Biochemist: What is the starting design, and how does it sit? The target is an HTH psq-type domain-containing protein, possibly just one domain of it.

Target: MESKYTKRYTEEFKRDAIALVDSSGKTVTAVARELGISSESLRGWYRKAKAERGEGTPGELSSAEREELKRLRRENREQQQTIEILKKATAFFVKENDR

Starting nanobody: QVQLVESGGGSAQPGGSLRLSCAVSGSGFSIANMGWFRQAPGKQRELVARIDSDGGKKNYADSVKGRFTISRDNGWNTVYLQSNSLKPEDSAVYYCNVITRDDETKEFSLYWGQGTQVTVSS

Structure prediction before any mutation:
């Protein structure tokens, strides 16, 4: 047997394992040991679930909330682009003043 | 289709014994792991005991070592928890937990029983 072989877990299994971490108050490593699964696998699932908390498919957003989220994300991207432009402009002025 | 049937719960006196059973039925899967968890009101669910399929390796929570014994019947896909020297703090809903591997897809699934109440008089 190789050091790694493909194990397939249902999405429900992953959700139940993640929920057990939250409900048990135990570390990811401890819960993984109790379930007989790789702690690295459970940690990955747990981190992904935390990143998707309140955003992925958990709890449906209203239509208005979805549209506002889209608008805010677009606005955020535009502001970030503006910040990058200003950073470049600031770097240019600093270089000019240093001469 | 996996089905779990738990039995053996009930009331006991301190120092008494109960034997919990969890029968796993259905076809198209193998059992990778079986165990018992428990949850008292207002407390978090905790592992009580777990048994592997390969060599019968057994793991127990420290709180039950020496008092509880997990076992399985190889021919019947049944896991047992012999609970001796019961204490009031053992009162909880006990859940059977089974990890299966589908024969065709090779996917692992986790199943929980409906729970069986164990009540130890104070």
């Amino acid at each position: 047997m190789e050091s790694k072989y493909t194990k397939r877990y249902t999405e429900e299994f992953k959700r139940d394992a993640i929920a057990l971490v939250d409900s048990s108050g135990k570390t990811v490593t401890a819960v993984a040991r109790e379930l007989g699964i790789s702690s690295e696998s459970l940690r990955g699932w747990y981190r992904k679930a935390k990143a998707e908390r309140g955003e992925g498919t958990p709890g449906e957003l209203s239509s208005a909330e979805r549209e506002e989220l889209k608008r805010l994300r677009r606005e955020n991207r535009e502001q970030q682009q503006t910040i990058e432009i200003l950073k470049k402009a600031t770097a240019f002025f600093v270089k000019e003043n240093d001469r | 289709q996996v089905q779990l049937v738990e039995s053996g719960g009930g009331s006991a006196q301190p120092g008494g014994s109960l034997r919990l059973s969890c029968a796993v039925s259905g076809s198209g899967f193998s059992i990778a792991n079986m165990g018992w968890f428990r949850q008292a009101p207002g407390k978090q669910r905790e592992l009580v005991a777990r048994i592997d399929s390969d060599g019968g390796k057994k793991n127990y929570a420290d709180s039950v070592k020496g008092r509880f014994t997990i076992s399985r019947d190889n021919g019947w896909n049944t896991v047992y928890l012999q609970s001796n020297s019961l204490k009031p703090e053992d009162s909880a809903v006990y859940y059977c937990n089974v990890i299966t591997r589908d024969d065709e897809t090779k996917e692992f699934s986790l199943y929980w029983g409906q729970g069986t109440q164990v009540t130890v008089s104070s």

Structural biologist: It has no reliably predicted placement on the target. All structures and binding effects here are computed, not measured. Numbering is sequential along each chain, rather than by an antibody scheme.

Biochemist: What does K106Y/E107D/F108S do in the binder's CDR3?

Structural biologist: It is expected to hurt. Neither version settles into a credible pose, so contacts cannot explain why. The starting design remains the template, the best so far, on which the next step builds.

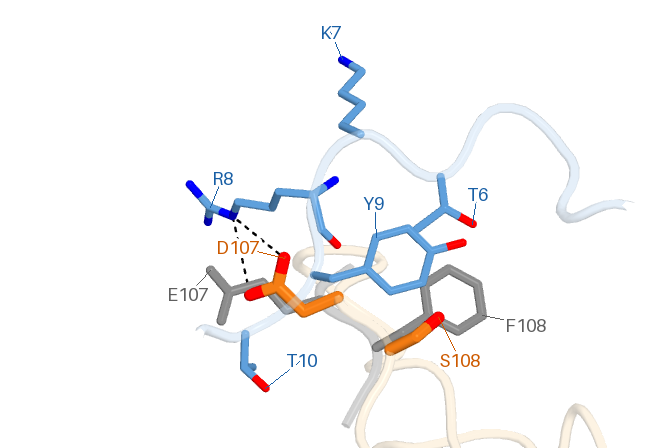
F108S and E107D near target Lys7 to Thr10, with old side chains gray, new ones orange and target residues blue. Here and below, any dashes link polar atoms that lie close in one sampled model; the text goes by what most predictions agree on, which may be fewer bonds.

Biochemist: And E107L alone?

Structural biologist: That is predicted to be beneficial, and it becomes the template. A defined pose emerges, with binder Leu107 against target Arg8 and Thr10. Leucine plausibly suits the nonpolar portions of those side chains.

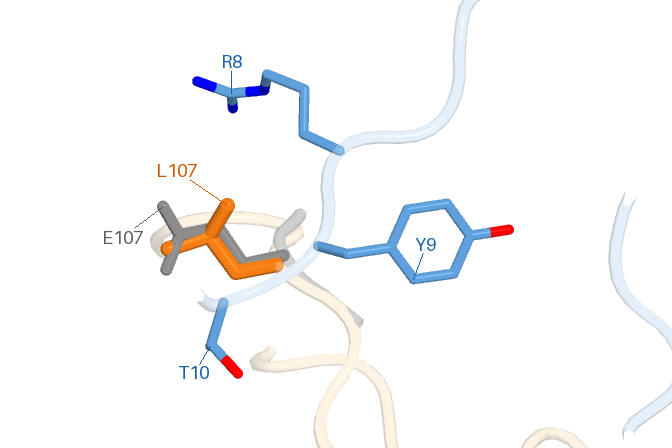
E107L beside target Arg8, Tyr9 and Thr10.

Biochemist: What about L110V, further along CDR3?

Structural biologist: It is expected to hurt. Binder Leu110 rests against target Phe13 and Leu35, whereas the valine variant has no dependable pose. Valine may be too short to reach this hydrophobic patch.

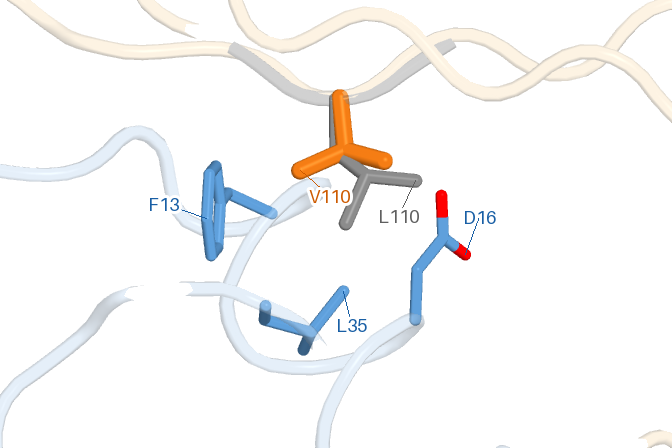
L110V laid onto the earlier pose, near target Phe13, Asp16 and Leu35.

Biochemist: How does F108L fare?

Structural biologist: It is predicted to be deleterious. Binder Phe108 contacts target Lys7, Tyr9 and Phe13, and forms backbone-to-backbone hydrogen bonds with target Arg8 and Thr10. With leucine, the placement becomes uncertain. A flat ring may fit this partly aromatic surface better.

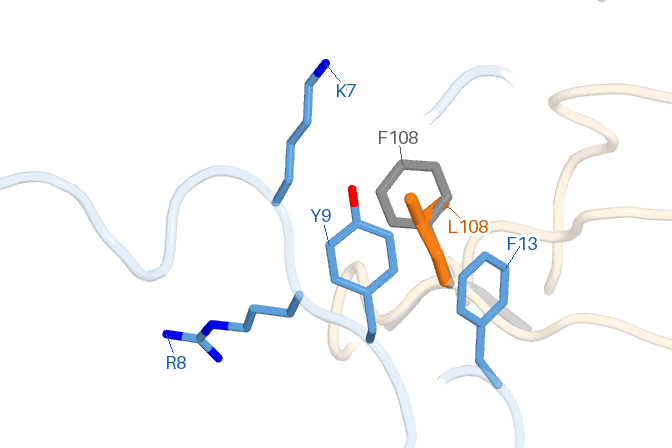
F108L near target Lys7, Arg8, Tyr9 and Phe13.

Biochemist: What happens with I99H/S109Y, both in CDR3?

Structural biologist: The pair is expected to hurt. Binder Ile99 lies against target Phe13, while binder Ser109 only grazes target Thr10 and Phe13. The variant has no clear pose. Polarity at 99 or bulk at 109 could be responsible.

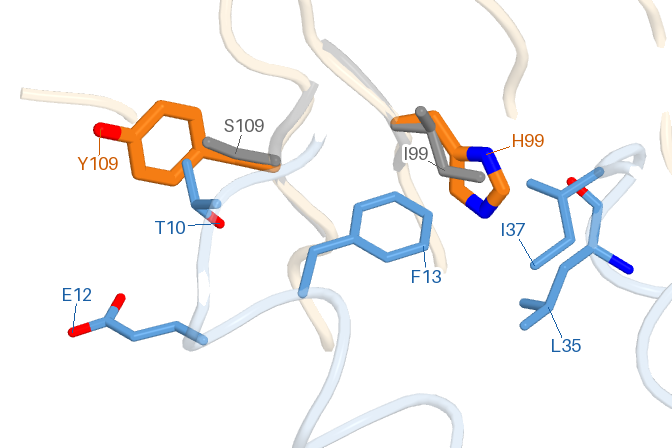
I99H/S109Y laid onto the earlier pose, near target Thr10, Phe13 and Leu35.

Biochemist: And L110M?

Structural biologist: This edit is expected to help, and joins the template. Methionine keeps leucine's contacts with target Phe13 and Leu35 and adds Asp16 and Ala17, although binder Phe37 loses touch with target Glu34. The longer, flexible chain probably follows the helix surface better.

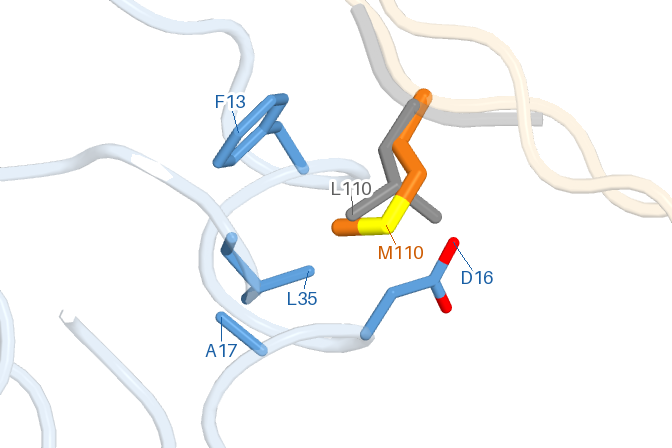
L110M among target Phe13, Asp16, Ala17 and Leu35.

Biochemist: What does L107N do?

Structural biologist: It is predicted to be deleterious. In this template, binder Leu107 spans target Arg8, Tyr9 and Thr10, but asparagine retains only Thr10. It seems to offer too little nonpolar surface to cover the loop.

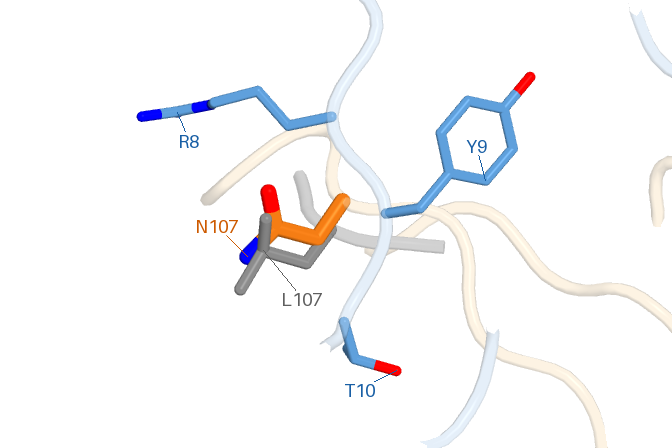
L107N beside target Arg8, Tyr9 and Thr10.

Biochemist: How about R50G/F108I, in CDR2 and CDR3?

Structural biologist: Together they are expected to hurt. Binder Arg50 hydrogen-bonds to the backbone of target Glu34 and leans on target Leu35; glycine does neither. Binder Ile108 keeps phenylalanine's contacts. That points toward the lost arginine, though neither edit is isolated.

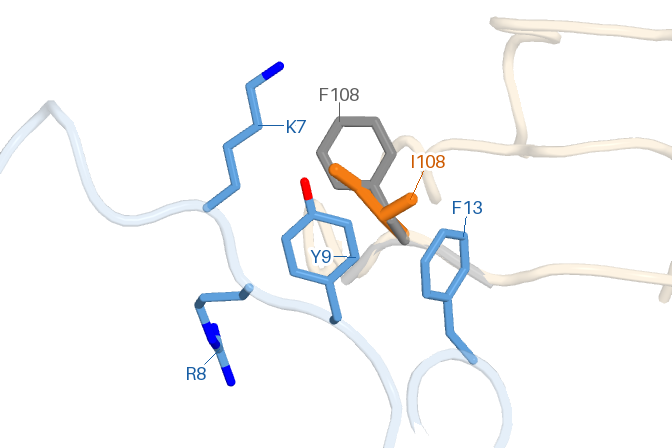
F108I near target Lys7, Arg8, Tyr9 and Phe13.

Biochemist: And I99L/K106R?

Structural biologist: The pair is predicted to be strongly deleterious. Binder Ile99 touches target Phe13, and binder Lys106 just brushes target Arg8; afterward, no convincing pose remains. Both edits are conservative, so exact shape at 99 may matter, but arginine at 106 could also contribute.

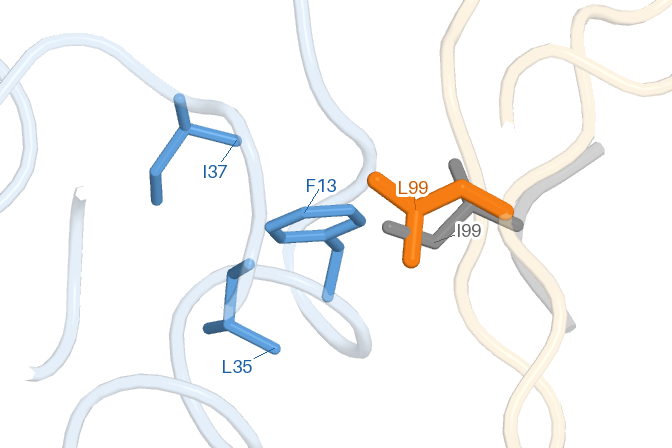
I99L near target Phe13, Leu35 and Ile37.

Biochemist: What comes of I99Q/S109P/M110Y?

Structural biologist: It is expected to hurt badly. The variant cannot be placed reliably. It replaces binder Ile99 and Met110, which both cover target Phe13, and proline restricts the backbone between 108 and 110. Any of these could be the cause.

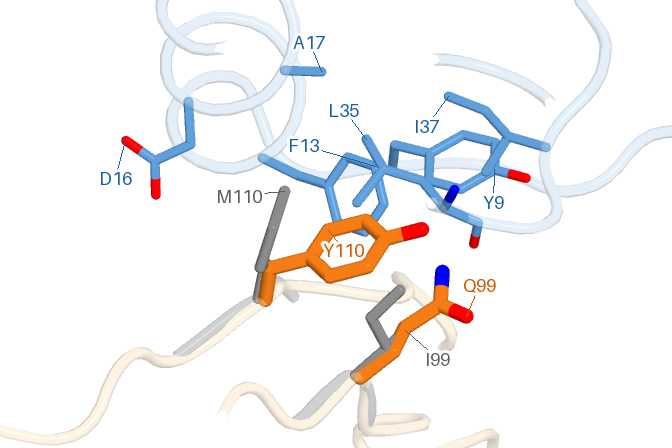
M110Y and I99Q laid onto the earlier pose, near target Phe13, Asp16, Ala17 and Leu35.

Biochemist: What about D52F/F108H, in CDR2 and CDR3?

Structural biologist: This step is predicted to be beneficial, and both edits enter the template. Binder Phe52 meets target Gly36, where aspartate had no lasting contact. Binder His108 keeps phenylalanine's contacts and adds a hydrogen bond to the backbone of target Arg8, consistent with a ring that is also polar. Binder Arg101 gains a salt bridge with target Glu2. The credit cannot be divided.

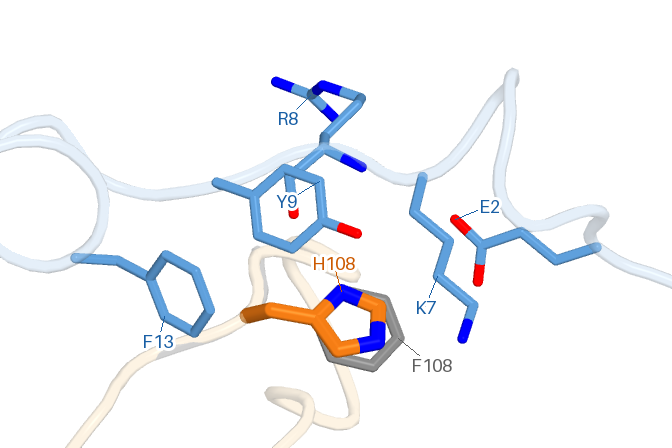
F108H among target Glu2, Lys7, Arg8, Tyr9 and Phe13.

Biochemist: And R101E/L107E in CDR3?

Structural biologist: The combination is predicted to be neutral, so the template stands. Binder position 101 loses its salt bridge to target Glu2, while binder Glu107 keeps leucine's contacts with target Arg8, Tyr9 and Thr10. Binder Phe37 also picks up target Leu35. Glutamate's methylene groups may substitute for leucine once the other contacts are established, or opposing effects may cancel.

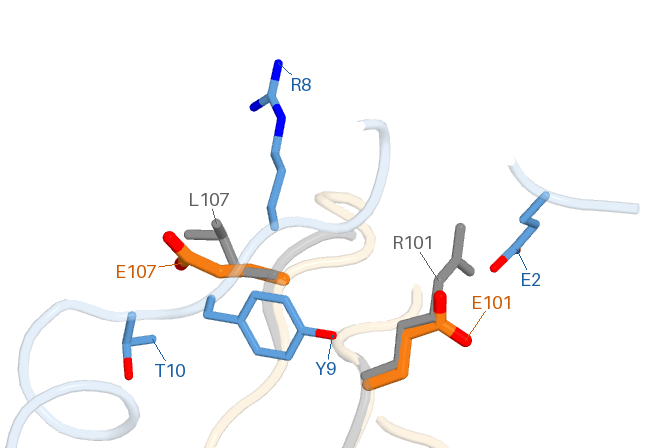
R101E/L107E near target Glu2, Arg8, Tyr9 and Thr10.

Biochemist: How does A32D/G55D/S109G fare, with an edit in each CDR?

Structural biologist: It is expected to help, giving a new template. Binder Asp32 now grazes target Lys7, a complementary charge. Binder position 55 stays out of contact, and Gly109 skims target Thr10 and Phe13 as serine did. Binder His108 gains contact and a hydrogen bond with target Glu2, but loses target Phe13 and its extra bond to Arg8. Binder Leu107 loses target Tyr9. These mixed changes don't clearly explain the gain.

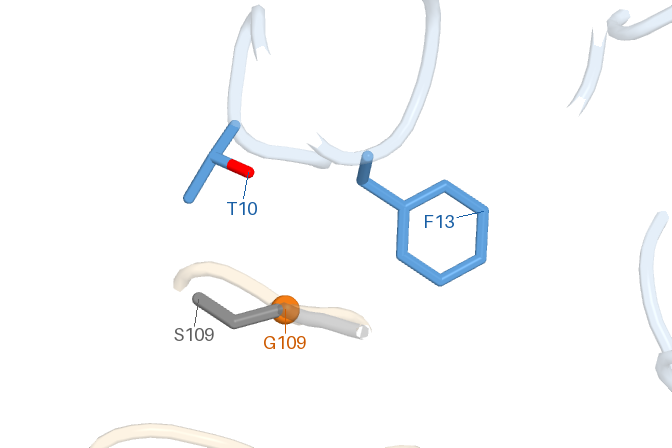
S109G beside target Thr10 and Phe13.

Biochemist: What does D102S do in CDR3?

Structural biologist: Its effect is predicted to be neutral, and it isn't kept. Neither side chain engages the target consistently, which probably explains the indifference.

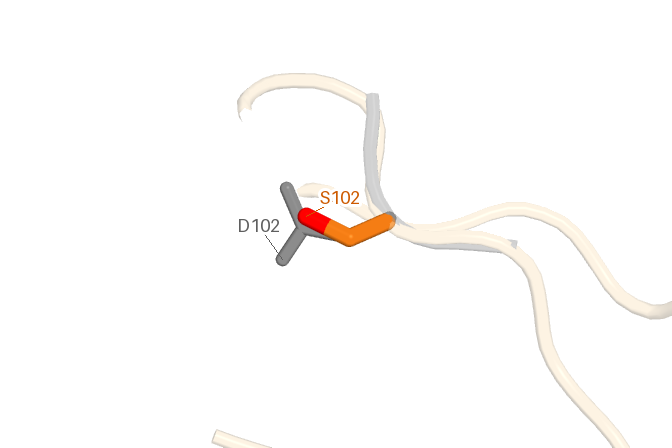
D102S, with no target residue close enough to be drawn.

Biochemist: And N33S in CDR1?

Structural biologist: It is predicted to be beneficial, and the template takes it on. Binder Asn33 hydrogen-bonds to the backbone of target Leu35, which serine only brushes. Binder Phe52 now reaches that leucine, while binder Arg45 loses target Leu20 and binder Met110 loses target Ala17. Perhaps the smaller residue makes room for the ring.

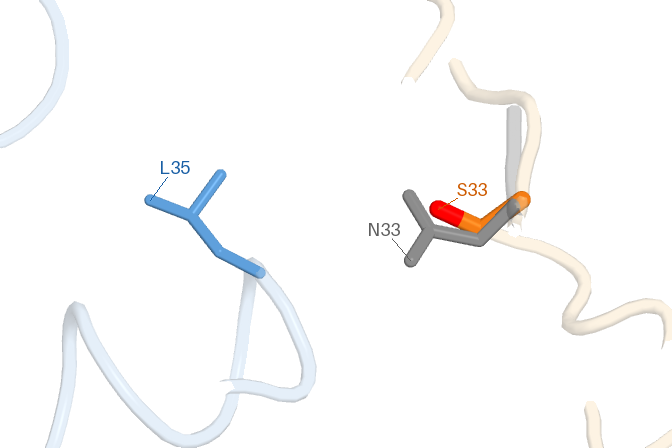
N33S beside target Leu35, with the old binder laid onto the new pose.

Biochemist: What about F52K/M110L?

Structural biologist: That pair is expected to hurt considerably. Binder Phe52 covers target Leu35 and Gly36, but lysine only skims Gly36. Binder Leu110 keeps target Phe13 and Asp16 while losing Leu35. Framework contacts shift too, and binder His108 loses its hydrogen bond to target Glu2. Uncovering the hydrophobic Leu35 at both positions is a likely cause.

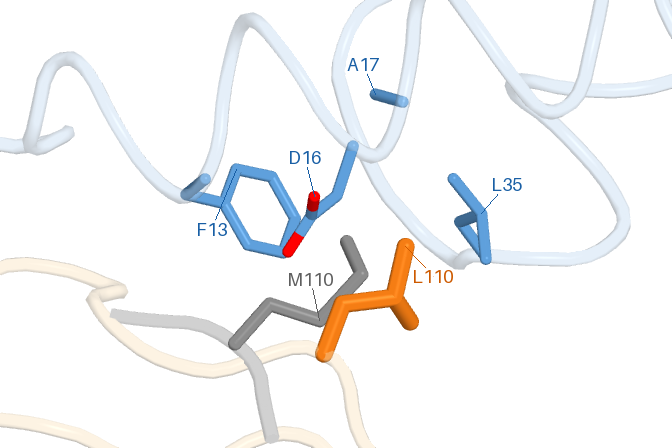
M110L near target Phe13, Asp16, Ala17 and Leu35.

Biochemist: And R101S?

Structural biologist: It is predicted to be neutral, leaving the template unchanged. Serine gives up binder Arg101's contact and salt bridge with target Glu2. As with the earlier glutamate, that bridge appears dispensable.

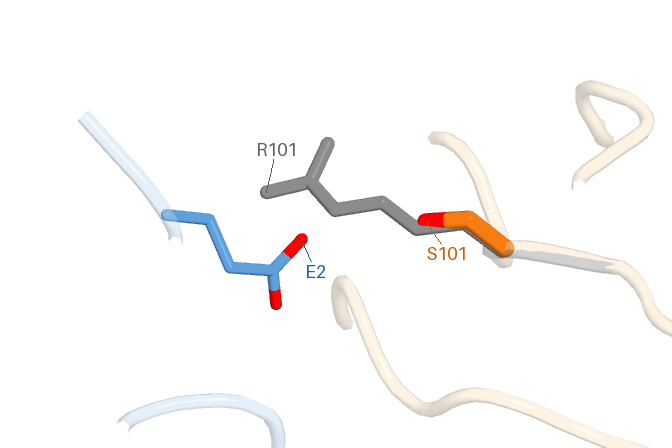
R101S near target Glu2.

Biochemist: Which design comes out best overall?

Structural biologist: The one carrying A32D/N33S/D52F/G55D/E107L/F108H/S109G/L110M. It is predicted to bind far better than the start, with a confidently modelled interface.

Final nanobody: QVQLVESGGGSAQPGGSLRLSCAVSGSGFSIDSMGWFRQAPGKQRELVARIFSDDGKKNYADSVKGRFTISRDNGWNTVYLQSNSLKPEDSAVYYCNVITRDDETKLHGMYWGQGTQVTVSS

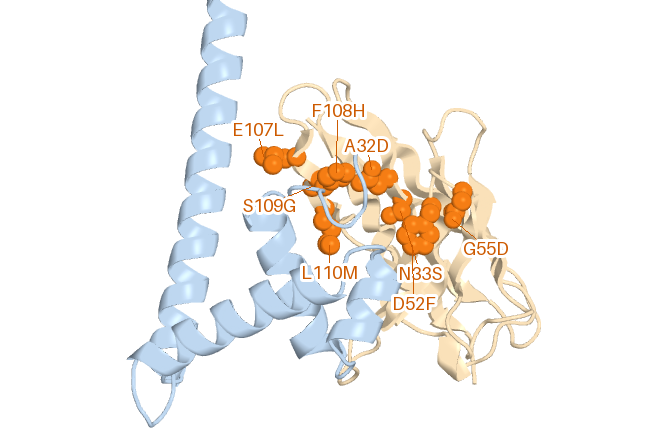
The final complex, with the target pale blue, the binder pale orange and side chains that differ from the start as orange spheres.

Biochemist: So what does this target want from a binder?

Structural biologist: The predictions favor nonpolar cover for target Phe13 and Leu35. Binder Ile99 and the long, flexible Met110 touch both, while Phe52 adds a ring over target Leu35 and Gly36. Beside them, binder Arg50 bonds to the backbone of target Glu34, and a small serine is preferred to asparagine at 33.

Along the target's loop from Lys7 to Thr10, they favor backbone pairing through binder position 108, with a histidine or phenylalanine ring there, and enough aliphatic surface at 107, as leucine provides. Binder framework residues Phe37 and Trp112 cover target Leu20, though no step tests them.

They argue against valine at binder position 110, leucine at 108 and asparagine at 107. Replacing binder Ile99, Arg50 or Phe52 also looks risky, although that evidence comes only from combined edits. Charge at binder positions 101 and 102 appears to matter little.